# An antibody Fv against a lactoylglutathione lyase-like lyase

Target, the lactoylglutathione lyase-like lyase of Spirochaeta thermophila (possibly one domain of it): MSIFDTFEIAQVAFIVRDIEKSARAWAALLGVDPPEPVITGPQEEAHTLYRGSPTPARARLAFIPAGQVTVELIEPDEHPSIWREFLDEGGEGLHHLGVYVKDLPQRARRIEALGFPLVQQGDYPGGRYAYMDTRSLLGVMLELLENF

Starting Fv: VH: QVQLQQSDAELVKPGASVKISCKASGYIFTLYPIHWAKQKPEQGLEWIGYIFLKLGSIKYNEKFKGKATLTADKSSSTAYMQLNSLTSEDSAVYFCKRGRTDHWGQGTTLTVSS VL: DIQMTQSPASLSVSVGETVTITCRASENIKDQIAWYQQKQGKSPQLLVYAASILSDGVPSRFSGSGSGTQYSLKINSLQSEDFGSYYCQHYKRLPYTFGGGTRLEIK

The site spans loop, strand and helix. In the starting model, VH CDR-H1 and CDR-H3 meet an acidic target loop carrying Asp33 and Glu36, while CDR-H1 and CDR-H2 cover a hydrophobic patch of target Val38, Leu61, Phe63 and Pro65. VL reaches the helix bearing target Glu20 and Arg24. Binder residues are labelled VH or VL and numbered sequentially along each chain.

All structures and effects on binding here are computed rather than measured, reflecting how a structure prediction judges the interface.

## The VL loops and CDR-H2

The first variant, VL K30D, reverses the charge of a CDR-L1 lysine that has no stable target contact. It underperforms the starting design in silico by a wide margin, and the Fv cannot be placed reliably. No lost contact explains this, though extra negative charge may be unwelcome near an acidic site.

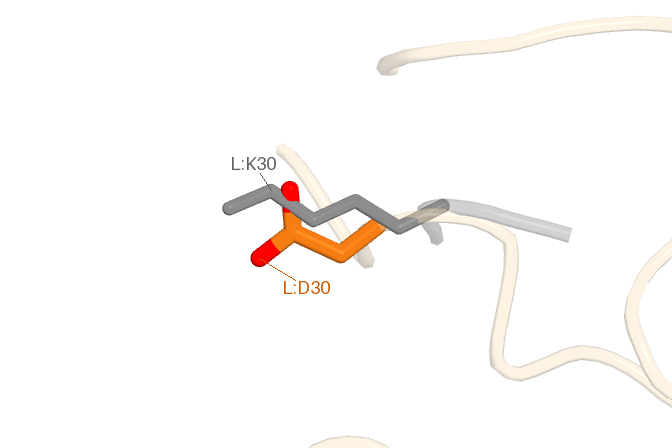
VL K30D is shown with no target residue near enough to draw; in close-ups the old side chain is gray, the new one orange and target residues blue. In every panel, a dashed line is a polar contact in that particular model; the description keeps to bonds found in a majority of the models.

VH S57I replaces a CDR-H2 serine that grazes target Val38. Predicted binding is essentially unchanged, so the serine stays. Isoleucine only brushes target Val38 and Ile39, probably burying too little surface to matter.

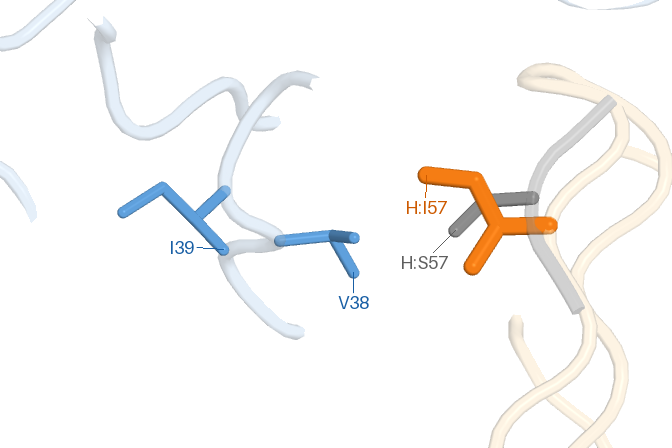
VH S57I is shown with target Val38 and Ile39.

VH F52I changes the CDR-H2 phenylalanine lying against target Val38 and Phe63. The substitution is predicted to weaken binding greatly. No dependable pose emerges, which suggests that a smaller, branched side chain cannot fill in for the ring.

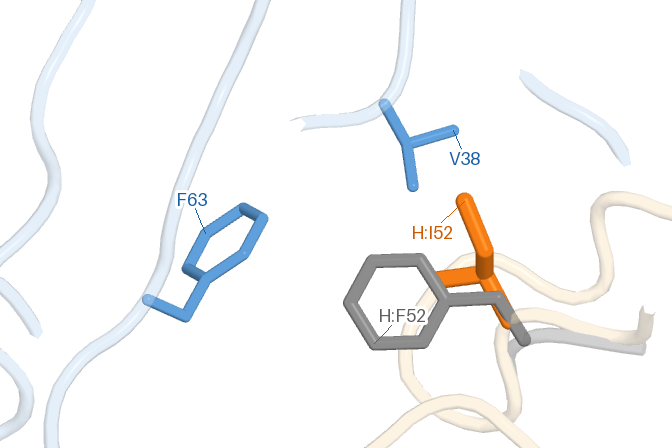
VH F52I is overlaid on the earlier pose beside target Val38 and Phe63.

In CDR-L3, VL Y96H swaps a tyrosine in marginal contact with target Glu36. This variant outperforms the start in silico and becomes the running best. Histidine's contact is just as marginal, but VH Arg100 now rests against target Pro35. The benefit may be indirect, with the smaller ring letting CDR-H3 settle.

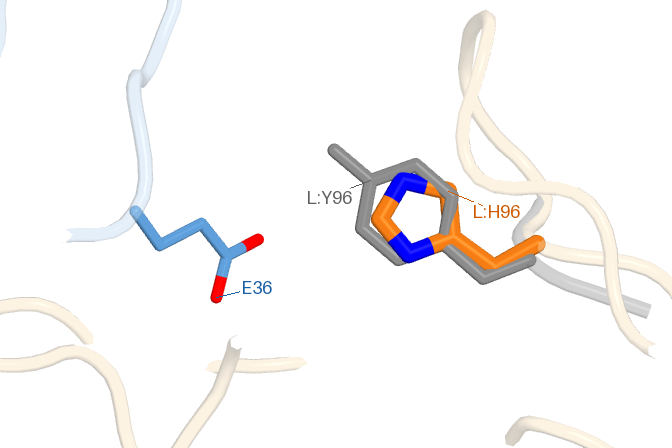
VL Y96H is shown with target Glu36.

## Along the target's acidic loop

VH Y32W enlarges a CDR-H1 tyrosine that lies against target Asp33 and hydrogen-bonds to its backbone. It falls far below the running best in silico and is dropped. The pose shifts, and tryptophan finds no lasting partner. VH Arg98 and Thr101 lose their packing against target Asp33, as does VH Arg100 against target Pro35. In these surroundings, the larger ring apparently cannot seat itself to repay the lost hydrogen bond.

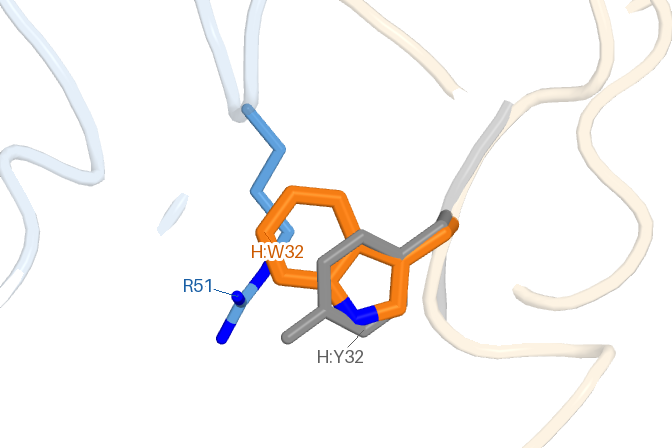
VH Y32W is shown with target Arg51, the old binder overlaid on the new pose.

VH S57L puts leucine in place of the serine at the edge of target Val38. Binding is predicted to weaken, and serine is retained. Leucine does pack against that valine, but CDR-H3 contacts change. VH Arg100 gains a backbone hydrogen bond to target Glu36 while leaving Pro35, and VH Thr101 leaves target Asp33 as the like-charged VH Asp102 nears it. These changes may outweigh the local gain.

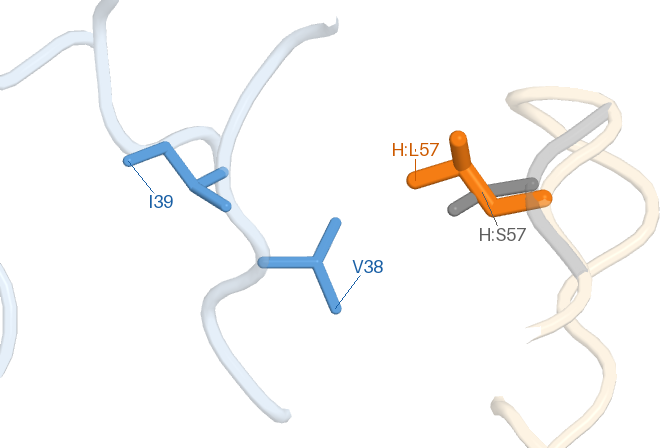
VH S57L is shown with target Val38 and Ile39.

VH R100S and VH T101S come together in CDR-H3. The arginine forms a salt bridge with target Glu20 and lies along Pro35 and Glu36, close to the like charge of target Arg60; the threonine touches target Asp33. The pair underperforms badly in silico, leaving no credible pose, and is discarded. Losing the salt bridge is a plausible cause, though this variant cannot separate the substitutions.

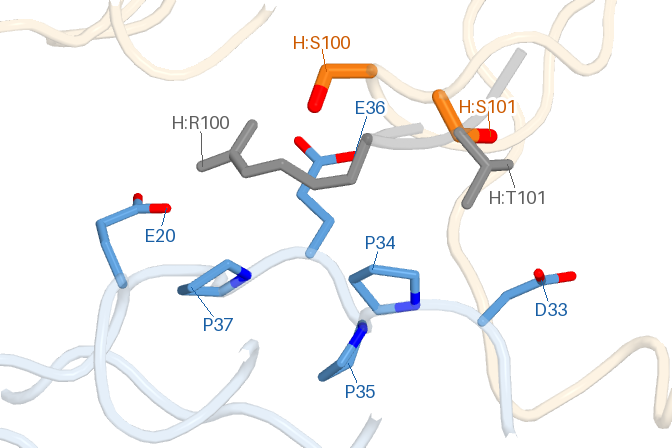
VH R100S and T101S are overlaid on the earlier pose beside target Glu20 and Asp33 through Pro37.

VH R100H alters only the arginine that bridges to target Glu20. Predicted binding is far weaker, so arginine stays. The Fv has no well-defined placement, probably because histidine is too short and too seldom charged to maintain the bridge.

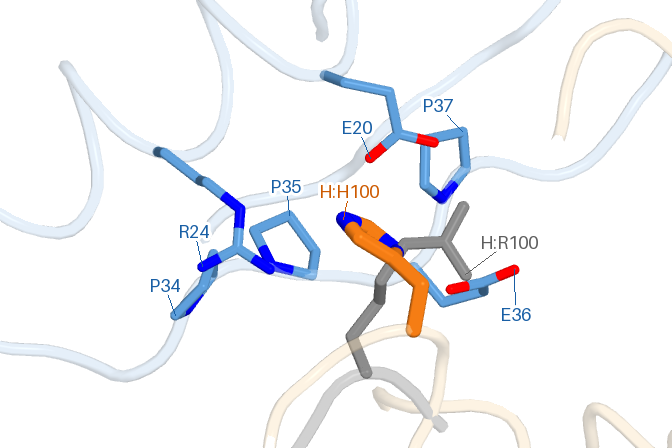
VH R100H is shown with target Glu20, Arg24 and Pro34 through Pro37.

The next variant combines VH L31I, at a CDR-H1 leucine touching target Pro65 and Thr70, with VH R100Y at the same bridging arginine. It underperforms heavily in silico and is set aside. The prediction settles on no pose. Tyrosine offers bulk without charge, which may be the problem, while isoleucine's share is unknown.

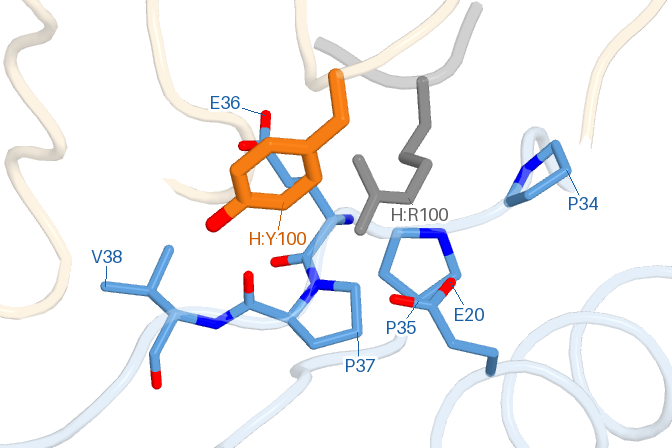
VH R100Y is overlaid on the earlier pose beside target Glu20 and Pro34 through Val38.

## The hydrophobic patch and its rim

VH K54W replaces a CDR-H2 lysine that hydrogen-bonds to target Gln11 and lies across Phe63. A large loss of binding is predicted, and lysine is kept. The variant has no trustworthy pose. Lysine's flexible stem and polar tip seem suited to this border between nonpolar and polar surface, where a rigid indole may not fit.

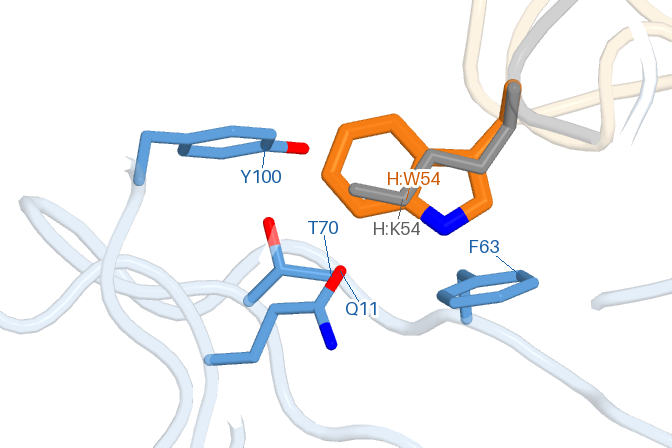
VH K54W is overlaid on the earlier pose beside target Gln11, Phe63, Thr70 and Tyr100.

VH I28F exchanges the CDR-H1 isoleucine resting on target Pro65. It comes out about level with the running best in silico and is not carried forward. Phenylalanine touches the same proline, while VH Arg100 loses contact with target Pro35. Either hydrophobic side chain appears adequate here.

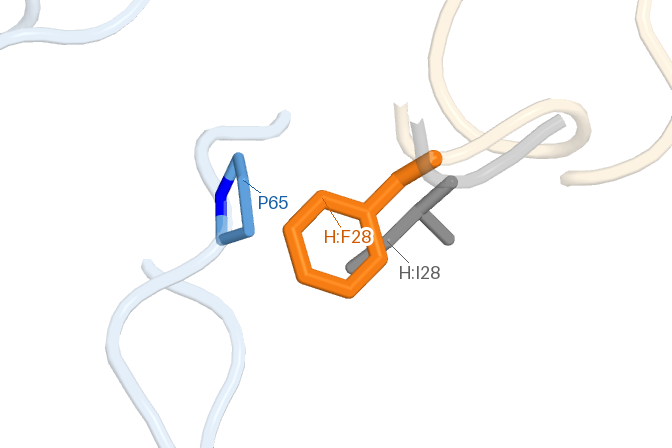
VH I28F is shown with target Pro65.

VH F52V removes the ring over target Val38 and Phe63, and VL Q32K, made with it, replaces a CDR-L1 glutamine touching target Glu20. Together they are predicted to weaken binding sharply, and neither is kept. Valine reaches only target Val38, and the new lysine sits near the like-charged target Arg60. VH Ile28, Tyr50 and Lys54 also lose their contacts with target Pro65, Val38 and Gln11, respectively. Poorer packing and repulsion could both contribute.

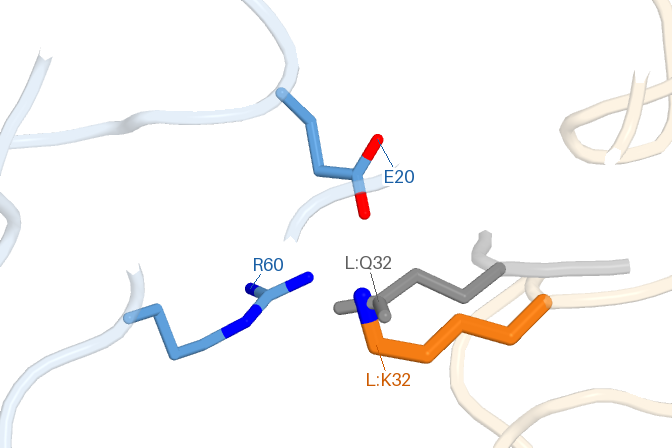
VL Q32K is shown with target Glu20 and Arg60.

VH L31Y changes the leucine on target Pro65 and Thr70, alongside VH R100G at the arginine paired with target Glu20. The variant greatly underperforms in silico and is dropped. Its pose is too uncertain to read. Glycine removes the charge and may loosen CDR-H3, but the tyrosine could also be at fault.

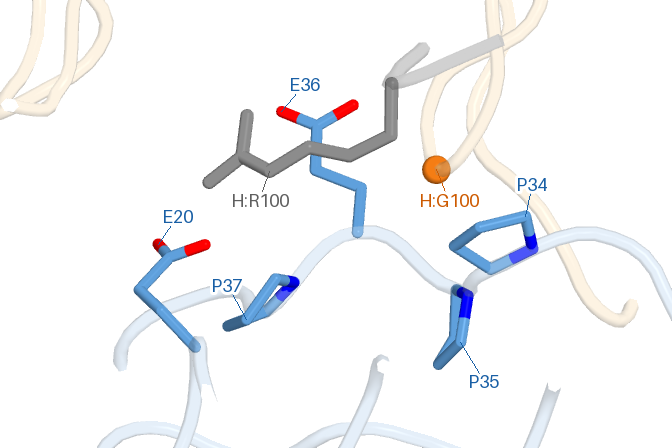
VH R100G is overlaid on the earlier pose beside target Glu20 and Pro34 through Pro37.

## CDR-H3 and the other VH loops

VH D102N neutralizes a CDR-H3 aspartate with no consistent target contact. It is predicted to strengthen binding, and joins VL Y96H in the running best. Asparagine makes no consistent contact either, and VH Arg100 comes away from target Pro35, so contacts do not explain the gain. Less negative charge near target Asp33 is a reasonable guess.

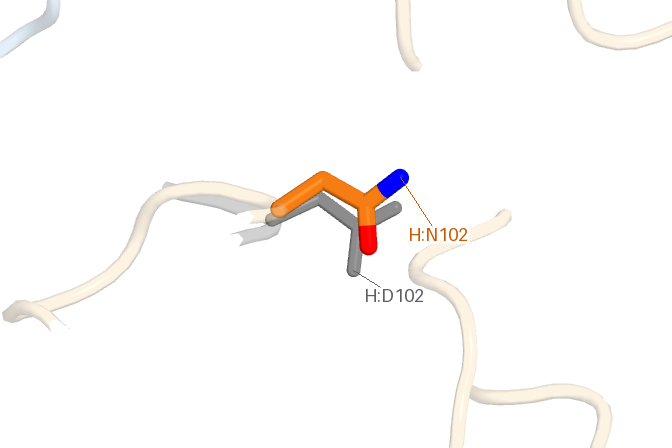
VH D102N is shown with no target residue near enough to draw.

VH R100N substitutes a short amide for the arginine, which still pairs with target Glu20 and lies against Glu36. Predicted binding drops steeply, and the running best stands. No reliable pose remains, suggesting that polarity cannot replace arginine's reach and charge.

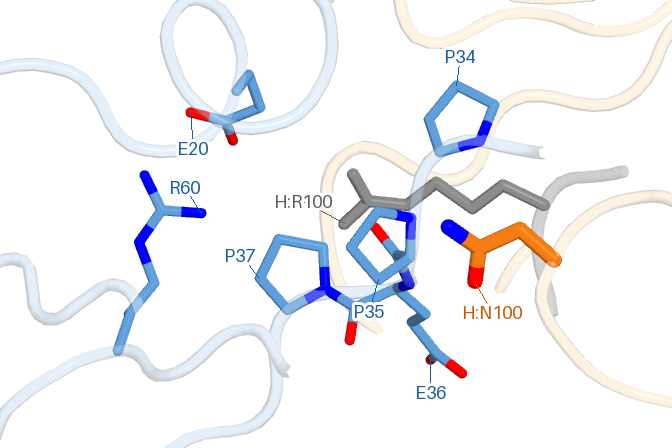
VH R100N is shown with target Glu20, Pro34 through Pro37, and Arg60.

VH Y32W, at the tyrosine bonded to the backbone of target Asp33, is now paired with VH L53P, at a CDR-H2 leucine with no stable target contact. The variant outperforms the running best in silico, and both substitutions are kept. Tryptophan lies along target Asp33, Pro34 and Pro35, and VH Pro33 gains contact with target Val38. The new proline has no lasting target contact, but VH Leu55 leaves target Val38, Leu61 and Phe63 to pack against target Tyr124 and form a backbone-to-backbone hydrogen bond with target Gly126.

Proline may reshape CDR-H2 so that the Fv can accommodate the tryptophan. However, VH L53P is never tested alone, and VH D102N is also new since the earlier tryptophan variant, so the credit cannot be assigned.

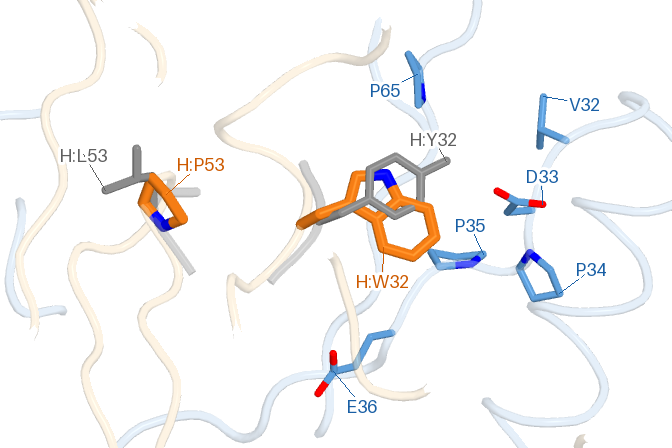
VH Y32W and L53P are shown with target Val32 through Glu36, and Pro65.

VH R100S, on its own, shortens the arginine that bridges to target Glu20 and now both touches target Glu36 and makes a backbone hydrogen bond to it. It is predicted to weaken binding severely and is not adopted. The Fv again lacks a convincing pose, consistent with dependence on the salt bridge.

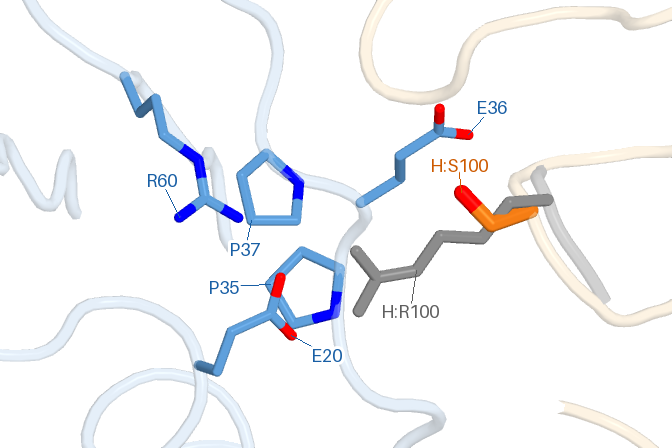
VH R100S is overlaid on the earlier pose beside target Glu20, Pro35 through Pro37, and Arg60.

## The whole interface

The best design overall carries VL Y96H with VH Y32W, L53P and D102N. It far outperforms the start in silico, and its interface is confidently modelled.

Final Fv: VH: QVQLQQSDAELVKPGASVKISCKASGYIFTLWPIHWAKQKPEQGLEWIGYIFPKLGSIKYNEKFKGKATLTADKSSSTAYMQLNSLTSEDSAVYFCKRGRTNHWGQGTTLTVSS VL: DIQMTQSPASLSVSVGETVTITCRASENIKDQIAWYQQKQGKSPQLLVYAASILSDGVPSRFSGSGSGTQYSLKINSLQSEDFGSYYCQHYKRLPHTFGGGTRLEIK

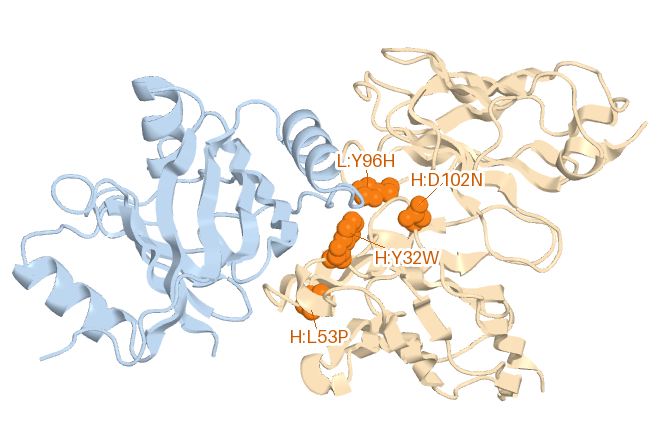
The final complex shows the target in pale blue and the binder in pale orange, with side chains that differ from the start as orange spheres.

The predictions favor positive and hydrogen-bonding side chains facing the target's acids. VH Arg100, paired with target Glu20, has the strongest support, since every variant lacking it fares far worse. VH Arg98 and His103 engage target Asp33, and VH His35 engages target Glu36, though these are untested.

On the hydrophobic patch, the predictions favor an aromatic ring at VH 52 and lysine at VH 54, reaching target Gln11 and Tyr100. VH 28 accepts isoleucine or phenylalanine. Histidine is preferred at VL 96 and neutral asparagine at VH 102, while tryptophan at VH 32 is favored only in the company of VH Pro53 and Asn102.

The changes to avoid, on this computed evidence, are replacing VH Arg100, shrinking VH Phe52, putting tryptophan at VH 54 and adding an acid at VL 30. Hydrophobic bulk at VH 57 brings no predicted gain and can do harm.